# A nanobody interface on the helical face of NifW

The surface covered by this nanobody centered on a helix that presented leucines, a glycine and an arginine, with a phenylalanine and stretches of loop nearby. It belonged to the nitrogenase-stabilizing/protective protein NifW from an unclassified Agarivorans. All structures and binding effects described here were computed, and none was measured.

Target sequence: MLVHAIEDPKLQQQIANLSSAESFLEFFKVSYQPNLLQVKRVVYLRLLGQVLSEQQCSNFNEFKAAVAKAYCLLEKGVVLAHAAPACKTCSGC

Starting nanobody: QVQLVESGGGLVQAGGSLRLSCAASRSSSRISGMGWYRQAPGKQRELVADILSPVLINYADSVKGRFTIARDNAKNTAYLQMNSLKPEDTAVYYCNAYTSSNPEESLWGQGTQVTVSS

Residues are numbered sequentially along each chain, not by an antibody scheme. In the starting model, the binder's CDR2 loop placed Leu52 against target Leu45, Ser53 against target Gly49, Val55 against target Leu52, and Leu56 against target Phe24 and Leu48. In CDR3, binder Tyr98, Pro103 and Ser106 gathered around target Arg46. Binder Ser100 made a backbone hydrogen bond to target Gln50, and binder Glu104 formed a salt bridge with target Lys40.

Each variant was made from the running best and compared with it. Swaps always refer to the binder, and they were carried forward only when the variant became the new running best.

## CDR2 and the surface around target Phe24

N58I was predicted to strengthen binding and became the running best. Binder Asn58 had only grazed target Leu18 and Ser19, whereas isoleucine rested against target Ser19 and Phe24. A nonpolar side chain probably suited the aromatic ring better than an amide did. The binder also shifted, so that its Ser53 hydrogen-bonded to target Ser53 and the backbone of target Gly49, and its Leu52 reached target Arg46. The bond from binder Ser100 to target Gln50 was lost.

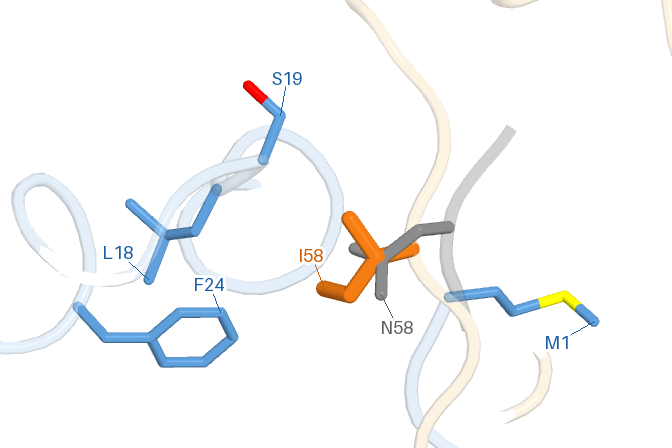
N58I is shown with the old side chain in gray, the new one in orange, and target Met1, Leu18, Ser19 and Phe24 in blue. Only one of the repeated predictions is pictured each time, with dashes for its possible hydrogen bonds; the text counts only contacts that most of the models share.

With V55L+S106D, the modelled interaction got much weaker. Like the valine before it, binder Leu55 lay against target Val3, His4 and Leu52, but it lacked the backbone hydrogen bond to target Val3 and the contact with target Ser53. Binder Ser53 lost its hydrogen bonds as well. Binder Asp106 turned a hydrogen bond with target Arg46 into a salt bridge, although its own effect could not be separated from the losses in CDR2.

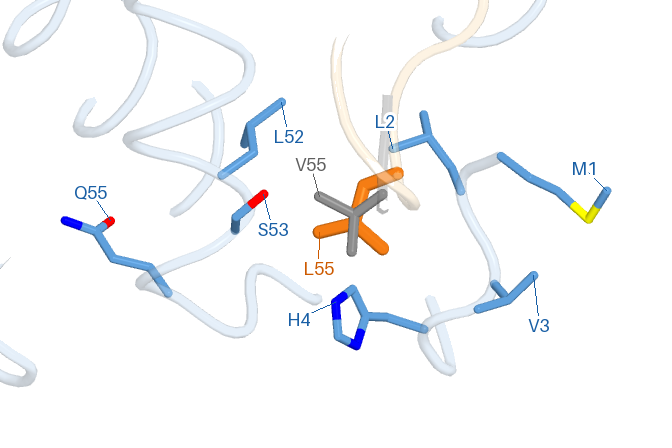
V55L is shown with target residues including Val3, His4, Leu52 and Ser53.

The I58D+Y98M variant was a far poorer predicted binder. Binder Ile58 had covered target Ser19 and Phe24, and binder Tyr98 had leaned on target Arg46. The variant could not be placed reliably, so its contacts were unknown. A charge beside the phenylalanine or the loss of a ring beside the arginine could each have been costly.

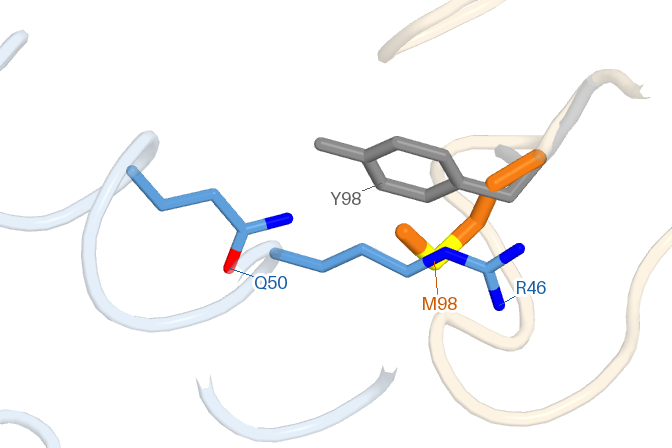
Y98M is shown near target Arg46 and Gln50, with the variant superimposed on the earlier design's pose.

L56W was computed to be strongly unfavorable. Binder Leu56 had fitted against target Leu48 and Gly49, and with tryptophan no dependable binding arrangement emerged. The indole may have been too large for a position so close to the helix.

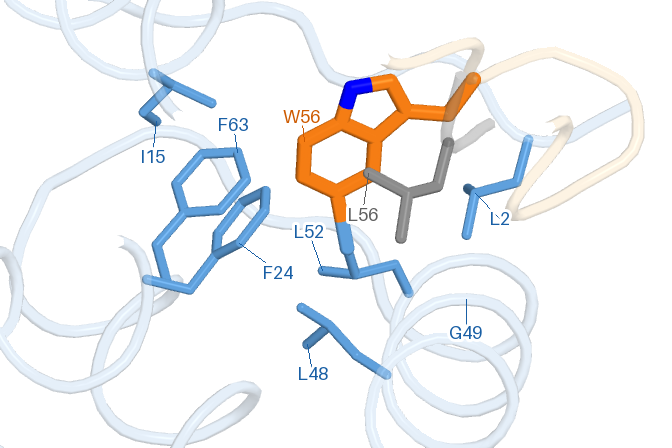
L56W is shown among target residues including Phe24, Leu48, Gly49 and Leu52.

P54G+L56F was predicted to weaken binding. Binder Pro54 had brushed target Val3 and Ser53, while glycine made no consistent contact. In a shifted pose, binder Phe56 met target Leu52 and Phe63 instead of Leu48 and Gly49. Binder Asp50 gained a salt bridge with target Arg46, but binder Ser53 lost its hydrogen bonds. Either a more flexible loop or the larger ring might have displaced CDR2.

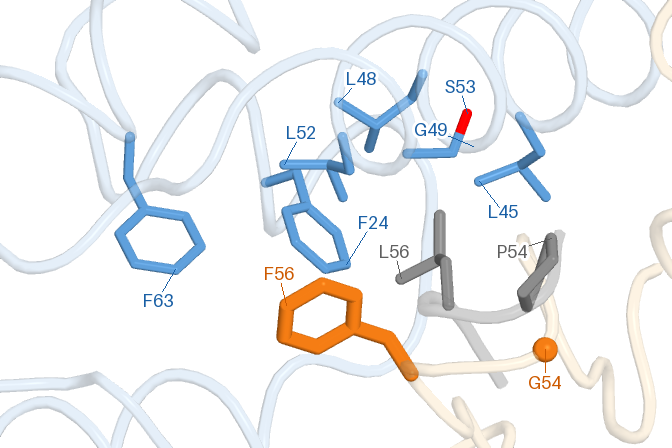
P54G+L56F is shown with target residues including Leu48, Gly49, Leu52, Ser53 and Phe63.

## The target helix and N terminus

N96E made the modelled interaction weaker. Binder Asn96 in CDR3 had hydrogen-bonded to target Arg46, and glutamate formed a salt bridge there, with no changes seen elsewhere. The contacts alone did not explain the result. One possibility is that stripping water from the carboxylate cost more than the charge pairing returned.

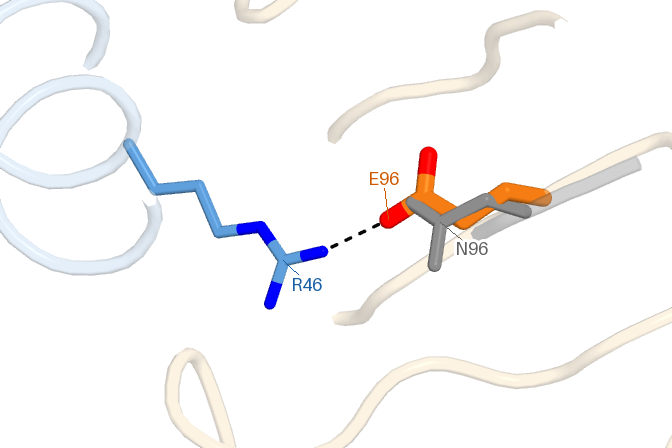
N96E is shown beside target Arg46.

S53L gave a much poorer predicted binder. Binder Ser53 had sat against target Gly49, hydrogen-bonding to its backbone and to target Ser53, whereas leucine merely rested on target Ser53. Binder Val55 lost target His4 and Leu52, and binder Leu52 lost target Arg46, although binder Trp108 reached target Val42. Glycine leaves a helix backbone exposed, and a small hydroxyl-bearing residue could probably use that opening in a way leucine could not.

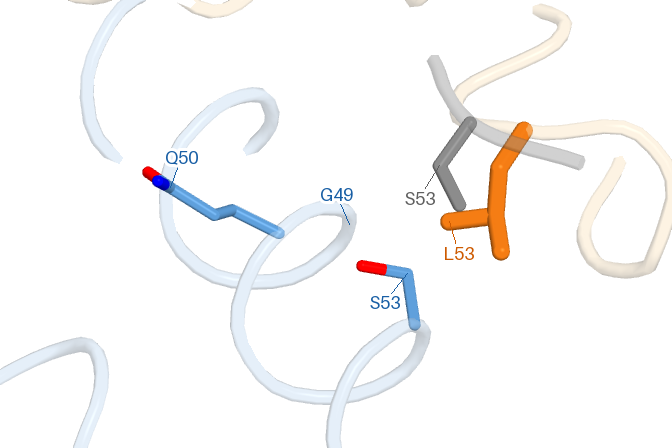
S53L is shown with target Gly49, Gln50 and Ser53.

The L56T swap was computed to be unfavorable. Binder residue 56 moved from target Leu48 and Gly49 to target Phe24 and Leu52 as the pose changed. Binder Ile58 picked up target Leu18 and Ser20, but binder Ser53 came away from target Gly49. Together with the aromatic variants, this smaller, more polar residue suggested that the site favored both the size and the nonpolar character of leucine.

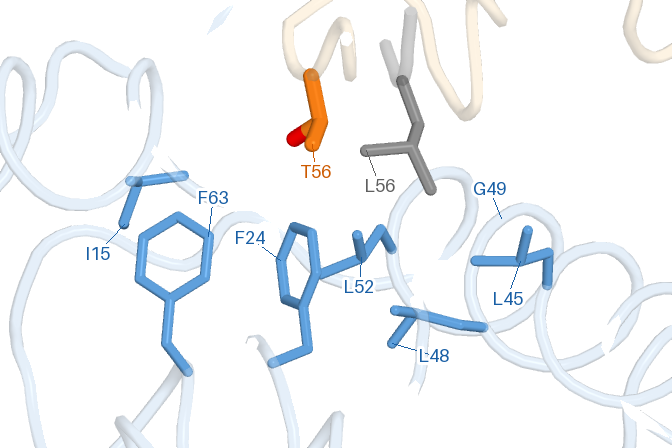
L56T is shown among target residues including Phe24, Leu48, Gly49 and Leu52.

For I57M+P103Q, the prediction was weaker binding. Binder Ile57 had lain against target Met1 and shared a backbone hydrogen bond with it, while methionine held no stable contact. Binder Gln103 gave up the proline's backbone hydrogen bond to target Arg46 and only skimmed target Ala81. The binder moved, and its Ser53 again left target Gly49. Since each swapped position lost an attachment, neither could be singled out.

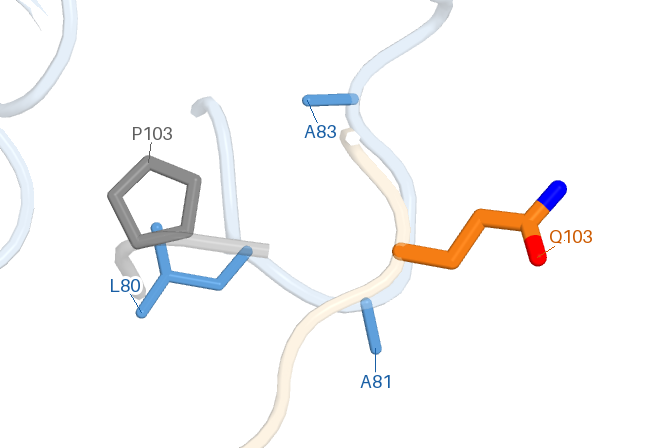
P103Q is shown near target Leu80, Ala81 and Ala83, with the old binder superimposed on the new pose.

L52Y+N96W produced a poorer predicted binder. Binder Tyr52 kept the leucine's contacts with target Leu45 and Arg46, and binder Trp96 lay against Arg46 where asparagine had hydrogen-bonded to it. The pose changed, bringing binder Pro103 onto target Leu80 and Ala81 and breaking the hydrogen bonds of binder Ser53. Two larger side chains may have crowded the space around the arginine.

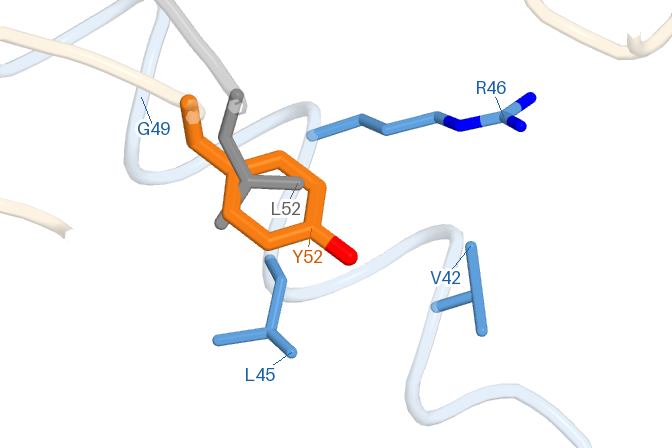
L52Y is shown with target Val42, Leu45, Arg46 and Gly49.

After I57M+A97D, the modelled interaction was far weaker. Binder Met57 again failed to hold target Met1, and in the altered pose binder Ser53 separated from target Gly49. Binder residue 97 made no lasting target contact as either alanine or aspartate. The new charge might have disturbed the base of CDR3, but the interface contacts could not establish this.

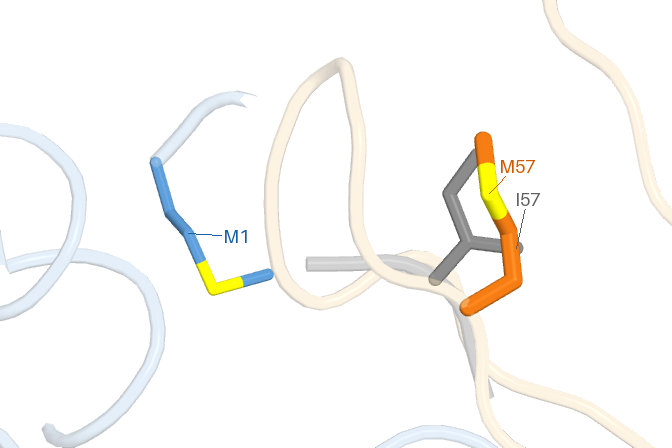
I57M is shown beside target Met1.

## The binder loops around target Leu45 and Arg46

L52F+T99I gave a better predicted binder, and both swaps entered the running best. Binder Phe52 lay on target Leu45 and Arg46 as leucine had, while binder residue 99 had no persistent target contact before or after. Binder Leu56 gained target Leu45, and binder Glu104 eased off target Val43. A phenyl ring may have covered the target leucine and the arginine's aliphatic stem more fully. However, tyrosine had reached the same residues in a poorer variant, and an indirect contribution from T99I remained possible.

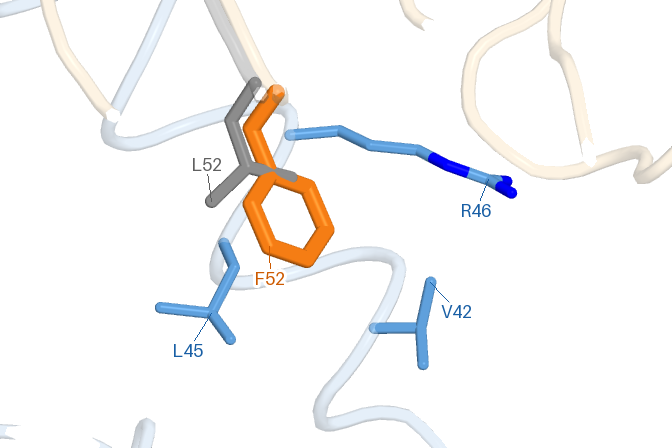
L52F is shown with target Val42, Leu45 and Arg46.

I58Y+A97T was computed to be unfavorable. Binder Tyr58 made only glancing contact with target Ser19, giving up the isoleucine's fit against target Ser19 and Phe24. Binder residue 97 stayed at the fringe of target Arg46. Binder Tyr98 gained a hydrogen bond to that arginine's backbone, but binder Ser53 lost its hydrogen bonds and framework Tyr37 left target Val42. Poorer packing at position 58 was a plausible contributor.

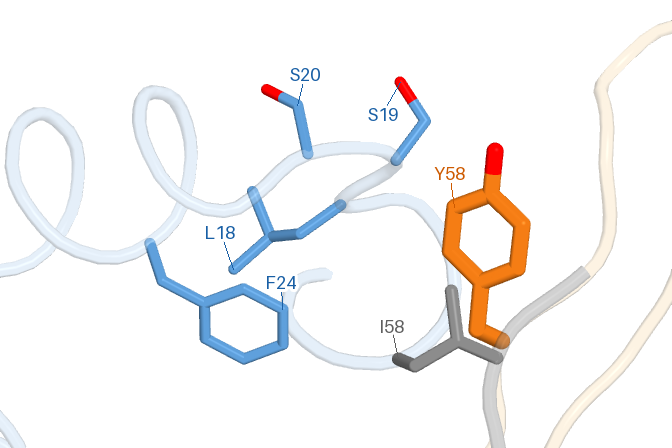
I58Y is shown with target Leu18, Ser19, Ser20 and Phe24.

The pair F52E+V55S was predicted to weaken binding greatly. Binder Phe52 had covered target Leu45 and Arg46, and binder Val55 had nestled among target Val3, Leu52 and Ser53. No trustworthy pose was found for the variant. Replacing both hydrophobic side chains with polar ones probably removed too much nonpolar contact, even with an arginine nearby to attract the glutamate.

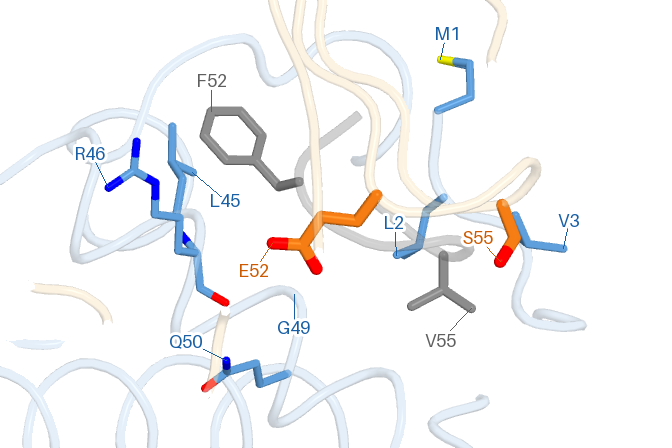
F52E+V55S is superimposed on the earlier design's pose, with target residues including Val3, Leu45 and Arg46.

With V55G+E104D, predicted binding became much weaker. Binder Val55 had supplied side-chain packing and a backbone hydrogen bond to target Val3, whereas binder Glu104 by then only skirted target Lys40, Val43, Arg46 and Gly77. The variant's placement was too uncertain to assign contacts. Removing the valine side chain and loosening CDR2 seemed the likelier cause.

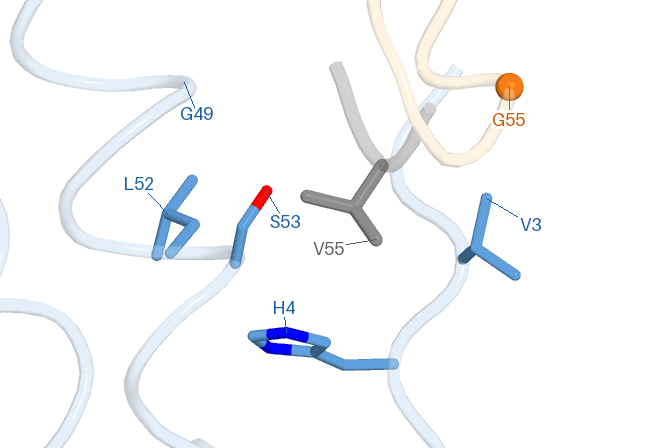
V55G is superimposed on the earlier design's pose, with target Val3, His4, Gly49, Leu52 and Ser53.

With S32G+E104D, the modelled interaction got stronger, and this variant became the running best. Binder residue 32 in CDR1 had no regular target contact in either form, and binder Asp104 only brushed target Val43 and Arg46. Elsewhere, binder Leu56 gained target Leu2 and Phe24. Contacts at the swapped positions did not explain the gain, which may have been indirect. The presence of E104D here did point further toward V55G as the liability in the preceding variant.

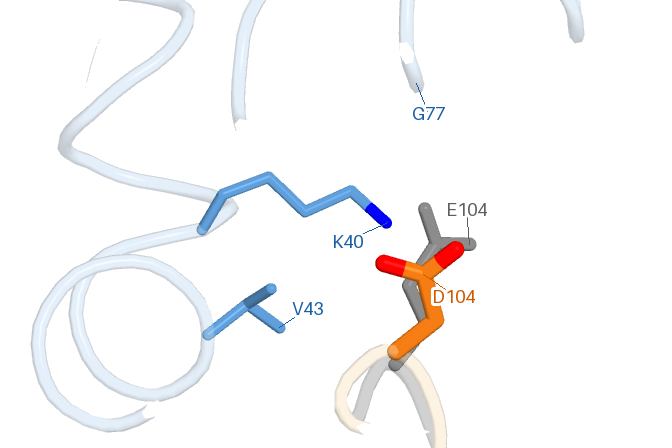
E104D is shown with target Lys40, Val43 and Gly77.

## The flanks of the target helix

V55M+Y98E was computed to be highly unfavorable. Binder Val55 had fitted against target His4, Leu52 and Ser53, but the longer methionine made only faint contact with the target's N terminus and Leu52. Binder Glu98 stayed against target Arg46 and added a hydrogen bond to target Gln50, while binder Asp50 gained a salt bridge to the arginine. These polar gains apparently did not offset the changes in CDR2, where Ser53 lost its hydrogen bonds and Leu56 left target Leu2.

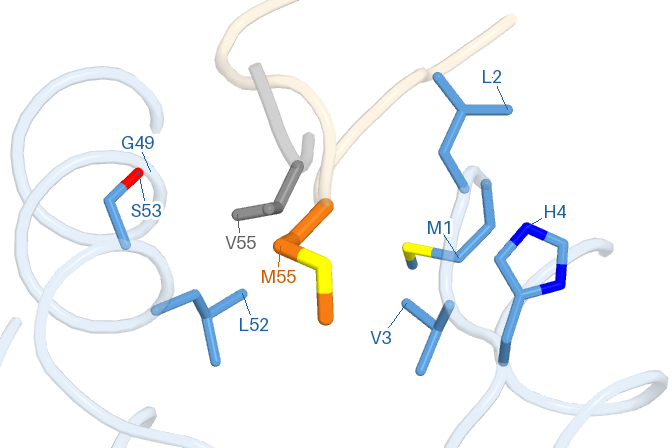
V55M is shown with target residues including Val3, His4, Leu52 and Ser53.

The F52Y+P103F variant was a far poorer predicted binder. Binder Tyr52 retained target Leu45 and Arg46. Binder Phe103 kept the proline's backbone hydrogen bond to target Arg46 and its contacts with target Arg46 and Leu47, and it also reached target Gln50. The losses lay elsewhere, as binder Tyr37 left target Val42 and the hydrogen bonds of binder Ser53 disappeared. Added bulk at either position may have prevented close seating on the helix.

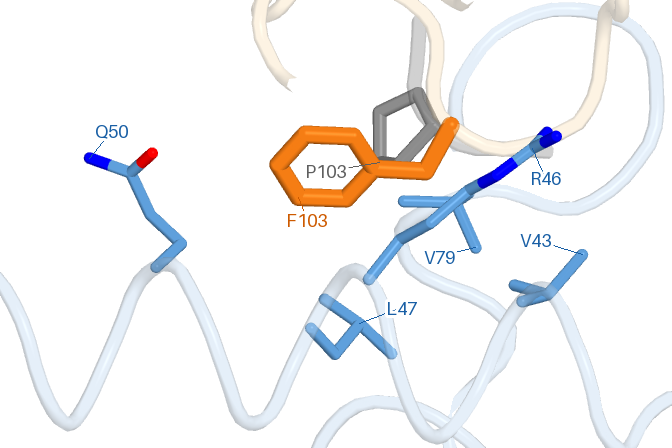
P103F is shown with target Val43, Arg46, Leu47, Gln50 and Val79.

I58F+S106D was predicted to weaken binding. Binder Phe58 extended the isoleucine's contacts with target Ser19 and Phe24 to target Ser20 and Leu45, and binder Asp106 exchanged a hydrogen bond for a salt bridge with target Arg46. However, binder Asp61 lost its hydrogen bond to target Ser19, and binder Glu105 lost its backbone hydrogen bond to target Arg46. Each new side chain may have gained its contacts at a neighbor's expense.

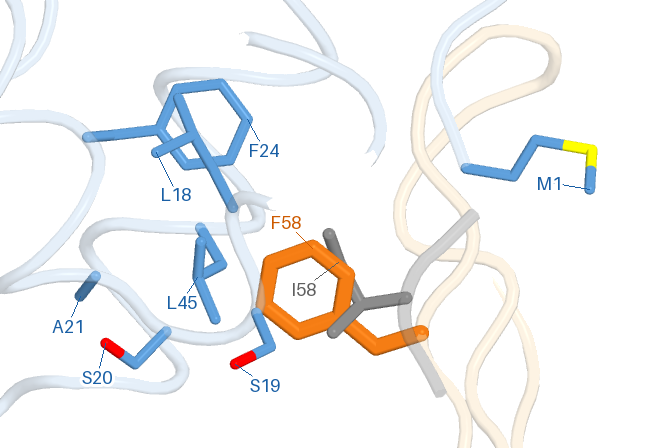
I58F is shown with target residues including Ser19, Ser20, Phe24 and Leu45.

## The interface as a whole

The best design overall carried S32G+L52F+N58I+T99I+E104D. It was a far better predicted binder than the starting nanobody, and its interface was modelled with confidence.

Final nanobody: QVQLVESGGGLVQAGGSLRLSCAASRSSSRIGGMGWYRQAPGKQRELVADIFSPVLIIYADSVKGRFTIARDNAKNTAYLQMNSLKPEDTAVYYCNAYISSNPDESLWGQGTQVTVSS

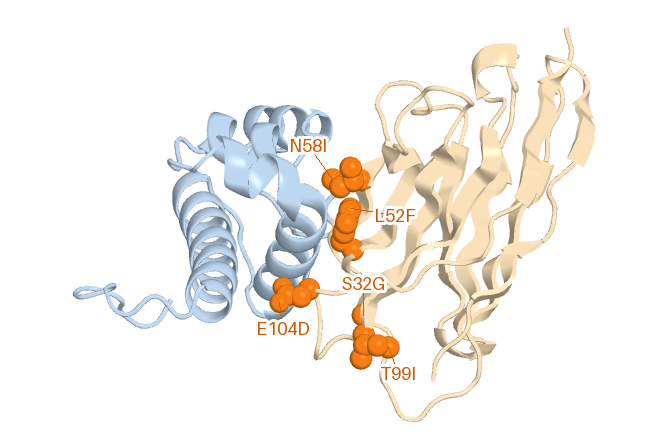
The final complex is shown with the target in pale blue, the binder in pale orange, and the side chains that differ from the start as orange spheres.

The predictions favored a closely fitted, mostly hydrophobic CDR2. Binder Ile58, against target Ser19 and Phe24, was the only gain isolated by a single swap. Binder Leu56, among target Leu2, Phe24, Leu45, Leu48 and Gly49, was preferred to both tryptophan and threonine. Binder Phe52 on target Leu45 and Arg46, Val55 beside target His4 and Leu52, and Ile57 bonded to the backbone of target Met1 were also favored, although that evidence came from paired swaps. Within this loop, position 53 was best served by a small, polar serine, whose hydrogen bonds to target Gly49 and Ser53 were lost in many poorer variants.

Around target Arg46, the predictions favored neutral side chains and backbone groups: hydrogen bonds from binder Asn96 and Ser106, packing from Tyr98 and Pro103, and backbone bonds from Pro103 and Glu105. Framework Tyr37 and Asp61 added contacts with target Val42 and Ser19, respectively.

The predictions argued against adding acidic residues to pair with target Arg46, since no variant that gained such a salt bridge improved. They also disfavored variants that made the hydrophobic CDR2 positions polar, or that put larger side chains at binder positions 53, 55, 56 or 58. Extra contacts were generally of no predicted benefit when they came at the cost of the hydrogen bonds holding the binder against the helix.